# Edits to a three-helix minibinder against a 1-pyrroline-5-carboxylate dehydrogenase

## The target surface and the starting design

The surface covered by the binder is formed by two helices of the target and the loops that lead into them. The target is 1-pyrroline-5-carboxylate dehydrogenase from a Gammaproteobacteria bacterium, possibly a single domain of it, and the binder is an 86-residue helical minibinder.

Target sequence: MLRFLTPRLVYVKVFENRFILKLLEDGHTPVTAVSTTPFTTKRLLVGNFTAAASTLKESLRQLLAGRWLATRPAMLIHPTEKVDGGLSQVKERIFLELGTSSGACKVHVWQGHELTDTEAREHAAGSARTTP

Starting design: SLERLRRLSRRLYEAYNPELREDFEEVAEDQGDEESLLRFYDFVFRRAAEDFVPEADLREADRIPDLEQRARDVAELALRALDRRR

Predicted complex (target, then binder):
């Protein structure tokens, strides 16, 4: 197939030792996943990578209820804590790898205010401008 | 060993991007366990190498199943490529 289907988008908010996932296309209740093995360390929101990836992967399975066996979703990952005035290139890489390891086909990282569904879609698409 | 990877990371980031070295070291120091640190080295070395090492060589390295050996080999490929640019 020369083209693939547009993947559905999961908005992933990252907090200390937990995730909140929302599938943007269906409007269902977000899934909250609390890690059984802590993944947040003193300075890093994700300092135990395996614990974070396992937690996120399992919560993604719950969110999708097996409906996504043929296609992997895109993720927009939003770290909400321990972002000391911005994410460095090194810290951003951790979140990019987290999403890929957890089952995403494409990962976007956002820092800042909580996004609406529309804003999250625009950020993932790279289209946020309007020309009058 | 992780000590060898730590020495390689310092050499690599001093050659690749000295301004990122301090941030890289801080992030490495706060990894929660040895496996997390090993995975961190693996993917950050891979990212740094993408700027210098031919894609074919990186795809070959991706076939190595052992994370420590893959990270080491990728860092060494990147360091050799950086030396040639001198």
């Amino acid at each position: 197939m020369l083209r693939f289907l547009t993947p559905r988008l999961v908005y992933v908010k990252v907090f200390e030792n937990r995730f909140i996932l929302k599938l943007l296309e269906d409007g269902h209740t977000p899934v909250t996943a609390v890690s059984t093995t802590p993944f947040t360390t003193k300075r890093l929101l994700v300092g135990n990578f395996t614990a974070a990836a396992s937690t996120l992967k399992e919560s993604l399975r719950q969110l999708l209820a097996g409906r996504w066996l043929a296609t992997r979703p895109a993720m927009l990952i939003h770290p909400t804590e321990k972002v000391d005035g911005g994410l460095s290139q090194v810290k951003e890489r951790i979140f990019l790898e987290l999403g890929t390891s957890s089952g995403a086909c494409k990962v976007h990282v956002w820092q800042g205010h909580e996004l609406t569904d529309t804003e999250a879609r625009e950020h993932a698409a790279g289209s946020a401008r309007t020309t009058p | 060993s992780l000590e060898r990877l730590r020495r390689l990371s310092r050499r690599l980031y001093e050659a690749y991007n000295p301004e990122l070295r301090e941030d890289f070291e801080e992030v490495a120091e706060d990894q929660g366990d040895e496996e997390s640190l090993l995975r961190f080295y693996d993917f950050v070395f891979r990212r740094a190498a993408e700027d210098f090492v031919p894609e074919a060589d990186l795809r070959e390295a991706d076939r190595i199943p052992d994370l420590e050996q893959r990270a080491r080999d990728v860092a060494e490929l990147a360091l050799r490529a950086l030396d040639r640019r001198r």

On the target, the first helix contributes F49 and T50, and the second runs through Q89, V90, K91, R93, I94 and E97. Loop residues T41, R43, L44, G47, N48 and S88 complete the site. It is a mixed surface: greasy patches at L44, F49, V90 and I94 lie among the positive charges of R43, K91 and R93.

The binder met this surface with its helices 2 and 3 and the loop between them. From helix 2, D23 hydrogen-bonded to the target's S88, V27 rested against L44, V90 and K91, and D30 bonded with the loop from T41 to L44. In the connecting loop, G32 paired backbone to backbone with G47, and D33 bonded to N48. From helix 3, F40 and F43 covered V90, F49, I94 and the neighboring side chains.

Every structure, and every change in binding, was predicted rather than measured, and whether any of these designs binds is unknown. Each mutant was compared with the incumbent, the best design so far, and replaced it only if predicted to bind more tightly.

## E26Q and R39L

The first mutant carried two edits. E26, on helix 2, made only slight contact with the target's R43. R39, on helix 3, lay against F49 and hydrogen-bonded to T50. Probably, the pair of edits left the binder binding the target far less tightly, according to the prediction, and the starting design remained the incumbent. The model no longer settled on a dependable placement of the binder, so no new contacts can be described. Leucine cannot hydrogen-bond to T50 through its side chain, which may have contributed, but the two edits were not separated.

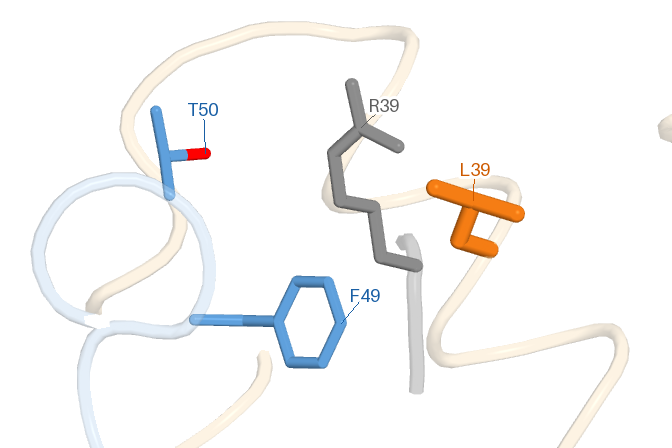
Close-up of R39L, with the old side chain in gray, the new one in orange, and the target's F49 and T50 in blue. The close-ups each come from a single predicted structure, whose polar contacts are dashed; the description keeps to bonds found in a majority of the models.

## Q31F and G32D

Both edits fell in the loop between helices 2 and 3. Q31 lightly touched the target's L44, G47 and I94, while G32 paired its backbone with that of G47. Relative to the incumbent, the double mutant was predicted to make a much weaker interaction with the target, and it was set aside. Again no trustworthy docked arrangement emerged. Glycine can adopt backbone shapes that other residues reach less easily, so aspartate may have disturbed the turn, though phenylalanine at 31 could equally have been at fault.

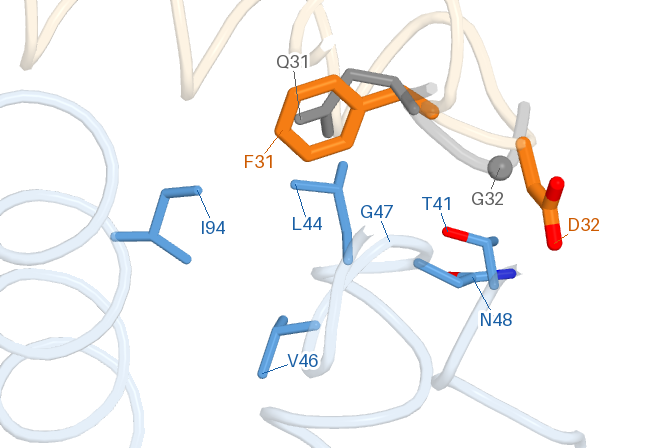
Close-up of Q31F and G32D with the target's T41, L44, V46, G47, N48 and I94.

## R39Q and F52Y

Position 39 was edited again, this time to glutamine, together with F52Y. R39 still lay against F49 and bonded to T50 in the incumbent; F52, further along helix 3, had no steady contact with the target. With R39Q and F52Y introduced, the predicted affinity of the binder for the target rose, and this mutant became the incumbent. Q39 kept both of the arginine's contacts. Elsewhere, L20 came to rest on Q89, while D30 lost its side-chain hydrogen bonds to T41 and to the backbone of R43 and L44. Glutamine is polar, like arginine, which may be why the bond to T50 survived, but the contacts do not explain the gain, nor show which edit produced it.

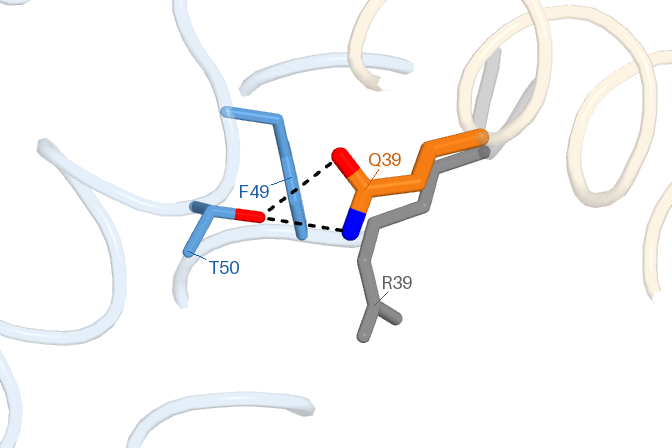
Close-up of R39Q with the target's F49 and T50.

## Y16F

Y16 sits on helix 1, and in the incumbent it had no steady contact with the target. The edit removed only its hydroxyl group. Probably, Y16F left the binder binding the target about as tightly as before, by the model's estimate, and the incumbent stood. F16 made no steady contact either, which fits an edit that changed little at the interface.

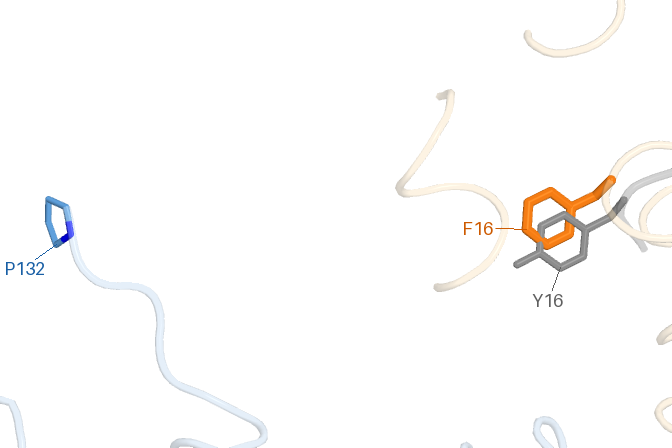
Close-up of Y16F with the target's P132.

## V44Q

V44, on helix 3, only grazed the target's R93. Relative to the incumbent, V44Q was predicted to make the interaction with the target stronger, and it was carried forward. Q44 hydrogen-bonded through its side chain to the backbone of V90 and lay along R93. As this was a single edit, the predicted gain belongs to it. The likely reason is that glutamine offers a polar group where valine had none.

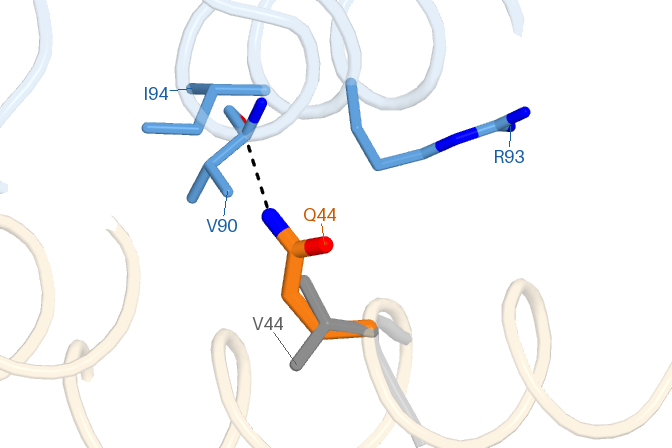
Close-up of V44Q with the target's V90, R93 and I94.

## S36F

In the new incumbent, S36 on helix 3 hydrogen-bonded through its side chain to the backbone of the target's G47 and F49. With S36F introduced, the predicted affinity of the binder for the target fell sharply, and the edit was dropped. F36 lay against F49 but made neither hydrogen bond. The surroundings changed too: L20 moved onto V90 and E26 formed a salt bridge with R43, while D23 lost V90 and V27 lost both V90 and K91. Phenylalanine is much larger than serine and cannot form its side-chain hydrogen bonds, so the new ring contact probably did not repay what was lost.

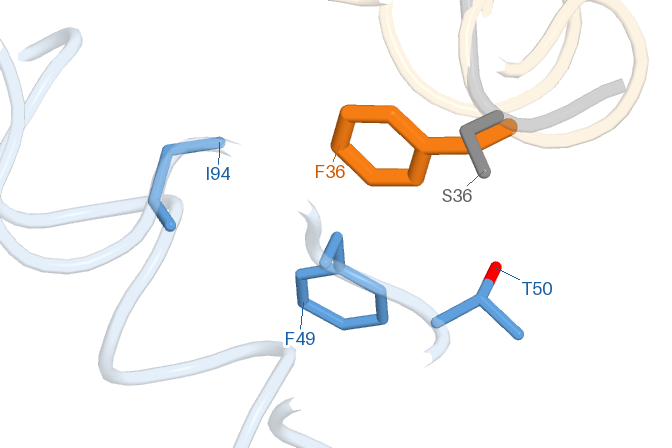
Close-up of S36F with the old binder laid onto the new pose, and the target's F49, T50 and I94.

## D30Y and Q44D

D30, near the end of helix 2, hydrogen-bonded through its backbone to the target's T41 and lay against R43 and L44. Q44 held its bond to the backbone of V90 and its contact with R93. Probably, D30Y with Q44D left the binder binding the target far less tightly, as predicted, and the incumbent was kept. The model gave no reliable position for the mutant. Tyrosine replaced a small, negatively charged side chain beside the positive R43, which may have cost binding, but this pair alone cannot divide the blame.

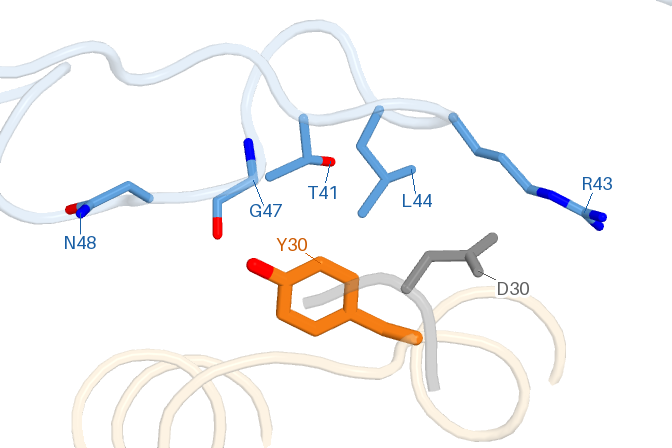
Close-up of D30Y, the variant laid onto the earlier design's pose, with the target's T41, R43, L44, G47 and N48.

## D30W

Here position 30 was edited alone, starting from the same contacts with T41, R43 and L44. Relative to the incumbent, D30W was predicted to make the interaction with the target much weaker, and it went no further. Once more, no credible docked structure resulted. Tryptophan, like tyrosine, is bulky and lacks aspartate's charge, so the loss of a small acidic residue near R43 is a plausible cause. The result shows that an edit at position 30 can by itself be enough for a large predicted loss.

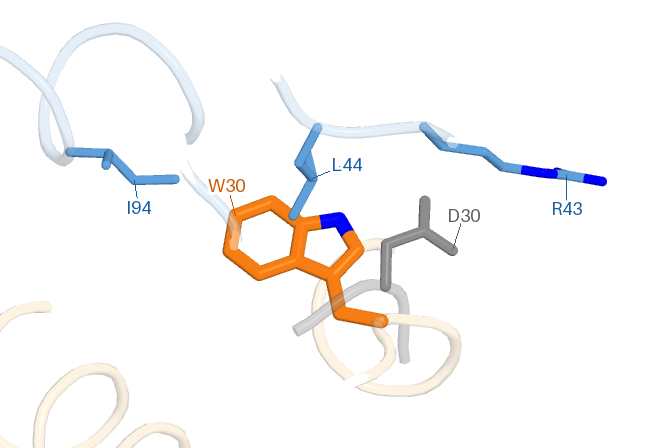
Close-up of D30W, the variant laid onto the earlier design's pose, with the target's R43, L44 and I94.

## E35K

E35 opens the binder's helix 3, where it hydrogen-bonded to the target's T50. The edit reversed its charge. With E35K introduced, the predicted affinity of the binder for the target held steady, and the incumbent stayed in place. K35 only brushed T50, and the hydrogen bond was gone. That bond therefore seems to have contributed little in the model, perhaps because Q39 also bonded to T50.

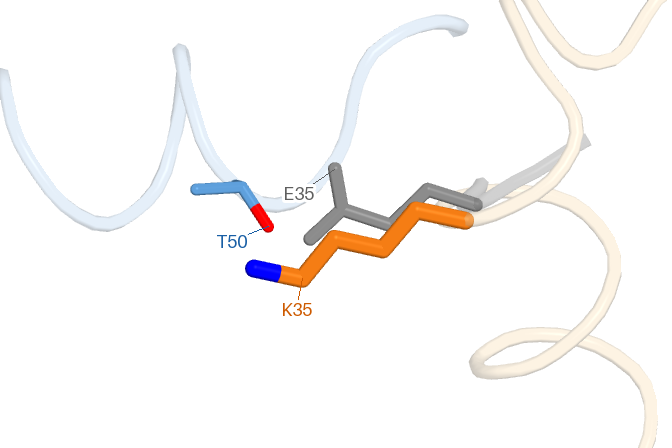
Close-up of E35K with the target's T50.

## F40M

F40, on helix 3, covered the target's V90 and I94. Probably, F40M left the binder binding the target less tightly, in the model's reckoning, and it was not adopted. M40 kept I94 but lost V90. L20 took up contact with V90, and E26 reached R43 and formed a salt bridge with K91. Against that, V27 left K91, D30 lost its backbone bond to T41, and G32 lost its pairing with G47. Methionine is greasy but has no aromatic ring, and it appears to have filled this place less well.

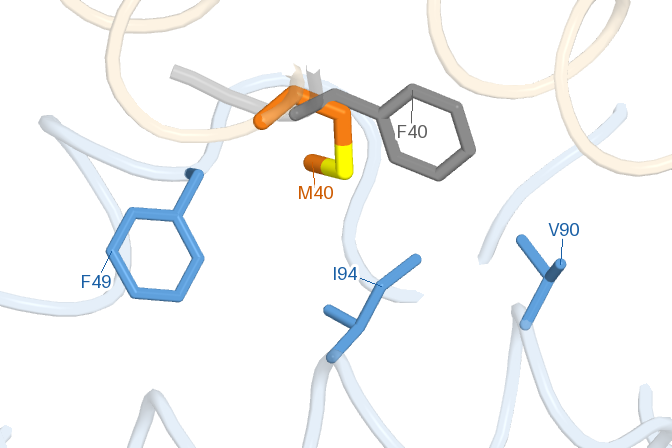
Close-up of F40M with the target's F49, V90 and I94.

## S36M

Position 36 was edited a second time, from the serine that bonded to the backbone of G47 and F49. Relative to the incumbent, S36M was predicted to make the interaction with the target much weaker, and serine was retained. M36 rested on N48 without either hydrogen bond. R47 gained contact with L96 and a salt bridge with E97, but D23 lost V90, D30 lost its backbone bond to T41, and G32 no longer paired with G47. Methionine, like phenylalanine, is larger than serine and lacks its hydroxyl, which may account for both losses.

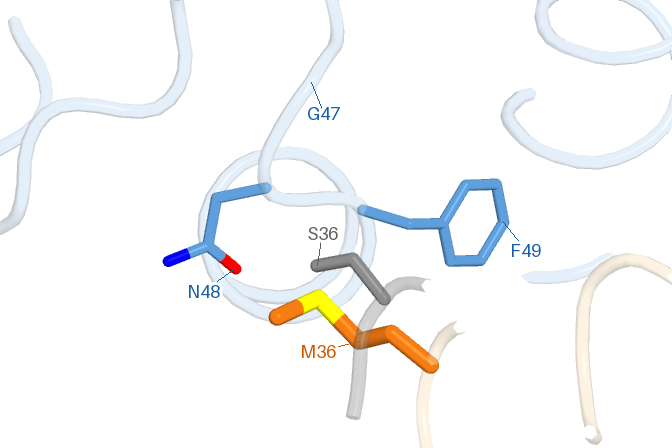
Close-up of S36M with the target's G47, N48 and F49.

## F40L and R47E

F40 again began in contact with V90 and I94. R47, further along helix 3, lay against the target's R93 despite their like charges. With F40L and R47E introduced, the predicted affinity of the binder for the target fell sharply, and neither edit was kept. L40 held I94 but not V90, and E47 still lay against R93. D30 gained a side-chain bond to the backbone of R43, E35 rested on T50 and S36 on N48, while S36 lost its bond to the backbone of G47. Leucine, like methionine, has no ring and lost V90, which may explain part of the drop. Glutamate should suit R93 better by charge, so its share remains unclear.

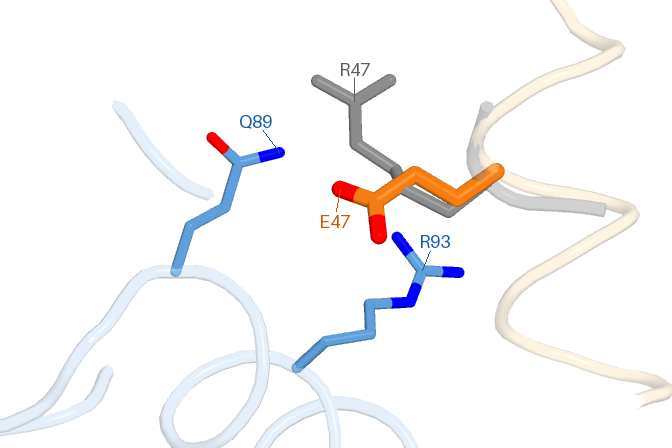
Close-up of R47E with the target's Q89 and R93.

## S9G

S9 lies on helix 1 and had no steady contact with the target. Probably, S9G left the binder binding the target about as tightly as before, on the computed ranking, and the incumbent was unchanged. G9 touched nothing on the target either. F24 lost its contact with V90 in this model, a change that the edited residue does not explain.

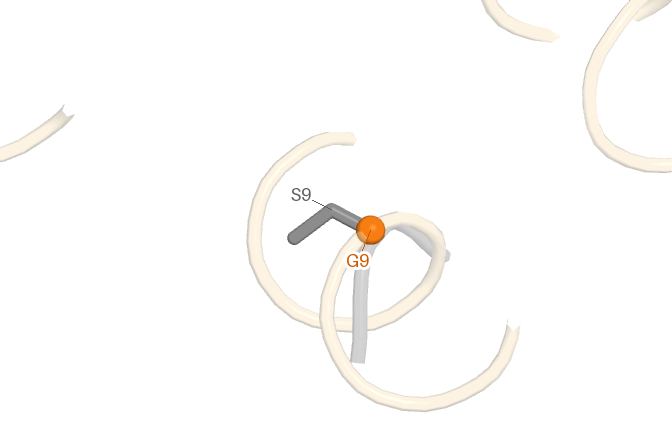
Close-up of S9G, where no target residue is close enough to be drawn.

## V27E and Q44L

V27, on helix 2, lay against the target's L44, V90 and K91, and Q44 bonded to the backbone of V90 and rested on R93. Relative to the incumbent, the double mutant was predicted to make a much weaker interaction with the target, and it was rejected. No convincing complex was produced. Glutamate would place a charge beside greasy L44 and V90, a likely penalty, but leucine also gave up glutamine's hydrogen bond, and the two effects were not tested apart.

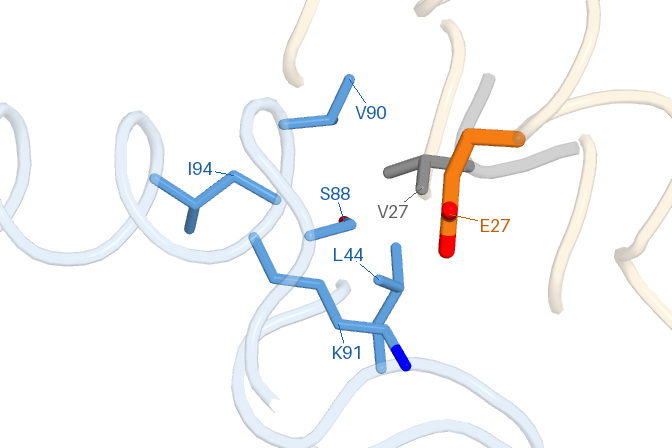
Close-up of V27E with the target's L44, S88, V90, K91 and I94.

## F24V

F24, on helix 2, lay against the target's V90. With F24V introduced, the predicted affinity of the binder for the target held steady, so the incumbent remained. V24 kept the contact with V90. Valine is smaller but still greasy, which was apparently sufficient here.

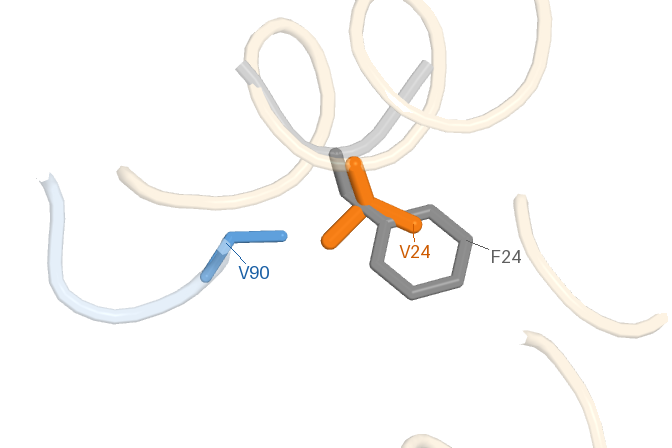
Close-up of F24V with the target's V90.

## D30P and F43R

D30 kept its backbone bond to T41 and its contacts with R43 and L44. F43, on helix 3, lay against the target's F49, R93, I94 and E97. Probably, D30P with F43R left the binder binding the target far less tightly, the model predicted, and the incumbent held. The mutant could not be placed with any confidence. Arginine would put a charge where an aromatic ring had met F49 and I94, a plausible cost, but D30P may have been damaging as well.

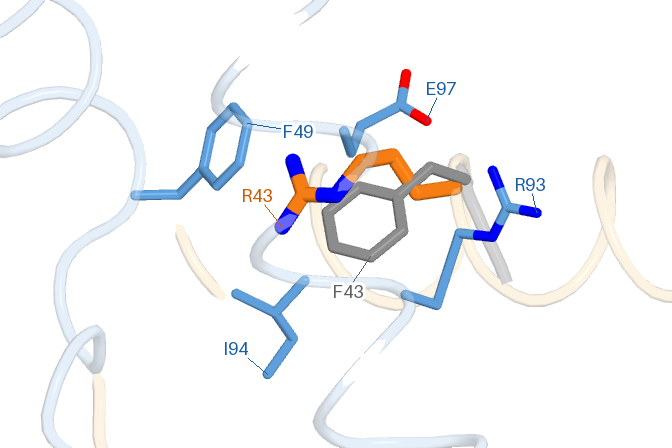
Close-up of F43R, the variant laid onto the earlier design's pose, with the target's F49, R93, I94 and E97.

## F43D and Q44F

Two neighbors on helix 3 were edited together: F43, with its contacts to F49, R93, I94 and E97, and Q44, with its bond to the backbone of V90 and its contact with R93. Relative to the incumbent, this mutant was predicted to make a much weaker interaction with the target, and both original residues stayed. The modelled complex was again too uncertain to interpret. Aspartate, like arginine, replaces a greasy ring with a charge, which may explain some of the loss, though Q44F cannot be excluded.

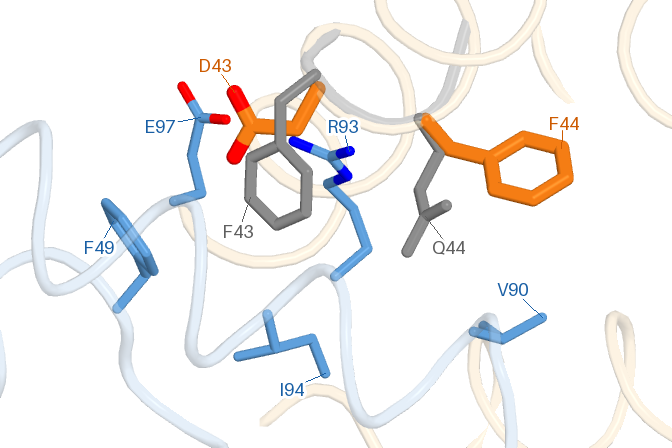
Close-up of F43D and Q44F, the variant laid onto the earlier design's pose, with the target's F49, V90, R93, I94 and E97.

## L20I

L20, on helix 2, rested on the target's Q89. With L20I introduced, the predicted affinity of the binder for the target held steady, and leucine was kept. I20 made only faint contact with Q89 and V90. The two side chains are equally greasy and the same size, which fits the small effect.

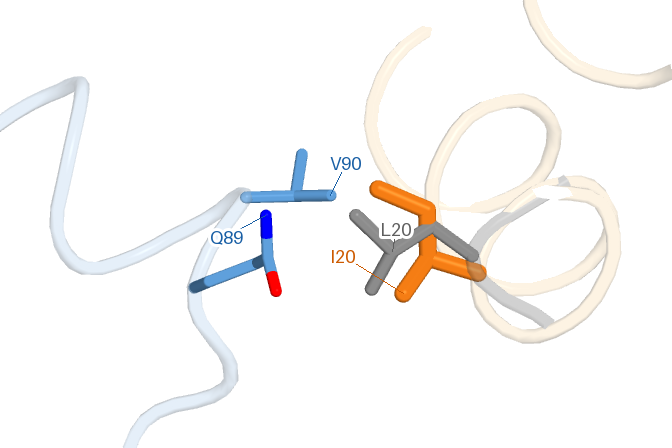
Close-up of L20I with the target's Q89 and V90.

## The final design

The best design was the V44Q mutant, which carries R39Q, F52Y and V44Q. It was predicted to bind far more tightly than the starting design, and its modelled interface is a confident one.

Final design: SLERLRRLSRRLYEAYNPELREDFEEVAEDQGDEESLLQFYDFQFRRAAEDYVPEADLREADRIPDLEQRARDVAELALRALDRRR

Its model also shows Y16 hydrogen-bonded to the target's Q89. That contact was absent when Y16F was tried, before V44Q was in place, so the earlier result may not carry over.

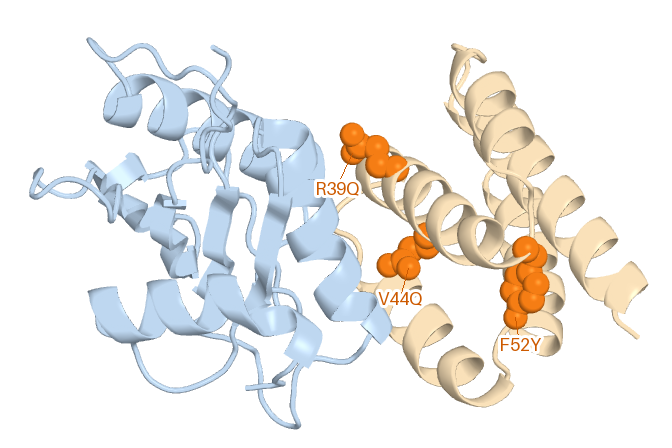
The whole final complex, target pale blue and binder pale orange, with the side chains that differ from the start as orange spheres.

## What this target wants from a binder

The predictions favor a binder whose helix 3 carries most of the interface. Position 36 wants a small polar side chain that can bond to the backbone of G47 and F49; both larger, greasy replacements cost much. Position 40 wants an aromatic ring over V90 and I94, since methionine alone was worse, and leucine, tested beside R47E, fared no better. Position 43 also appears to want its ring, and charges there are best avoided, although both were tried only alongside other edits.

At position 44, glutamine is favored over valine for its bond to the backbone of V90. Aspartate, leucine and phenylalanine all appeared in failing pairs, so their own effects are uncertain. Position 39 seems to suit a polar side chain that reaches T50, again with the doubt that comes from paired edits.

On helix 2, position 30 favors aspartate near R43 and L44, and tryptophan alone was enough to undo the prediction. Position 27 probably wants a greasy side chain, and G32 is best left alone, though neither was tested by itself. Positions 9, 20, 24 and 35 tolerated the single edits tried, which makes them reasonable places to vary. The like charges of R47 and R93 remain an open question, because R47E was never separated from F40L.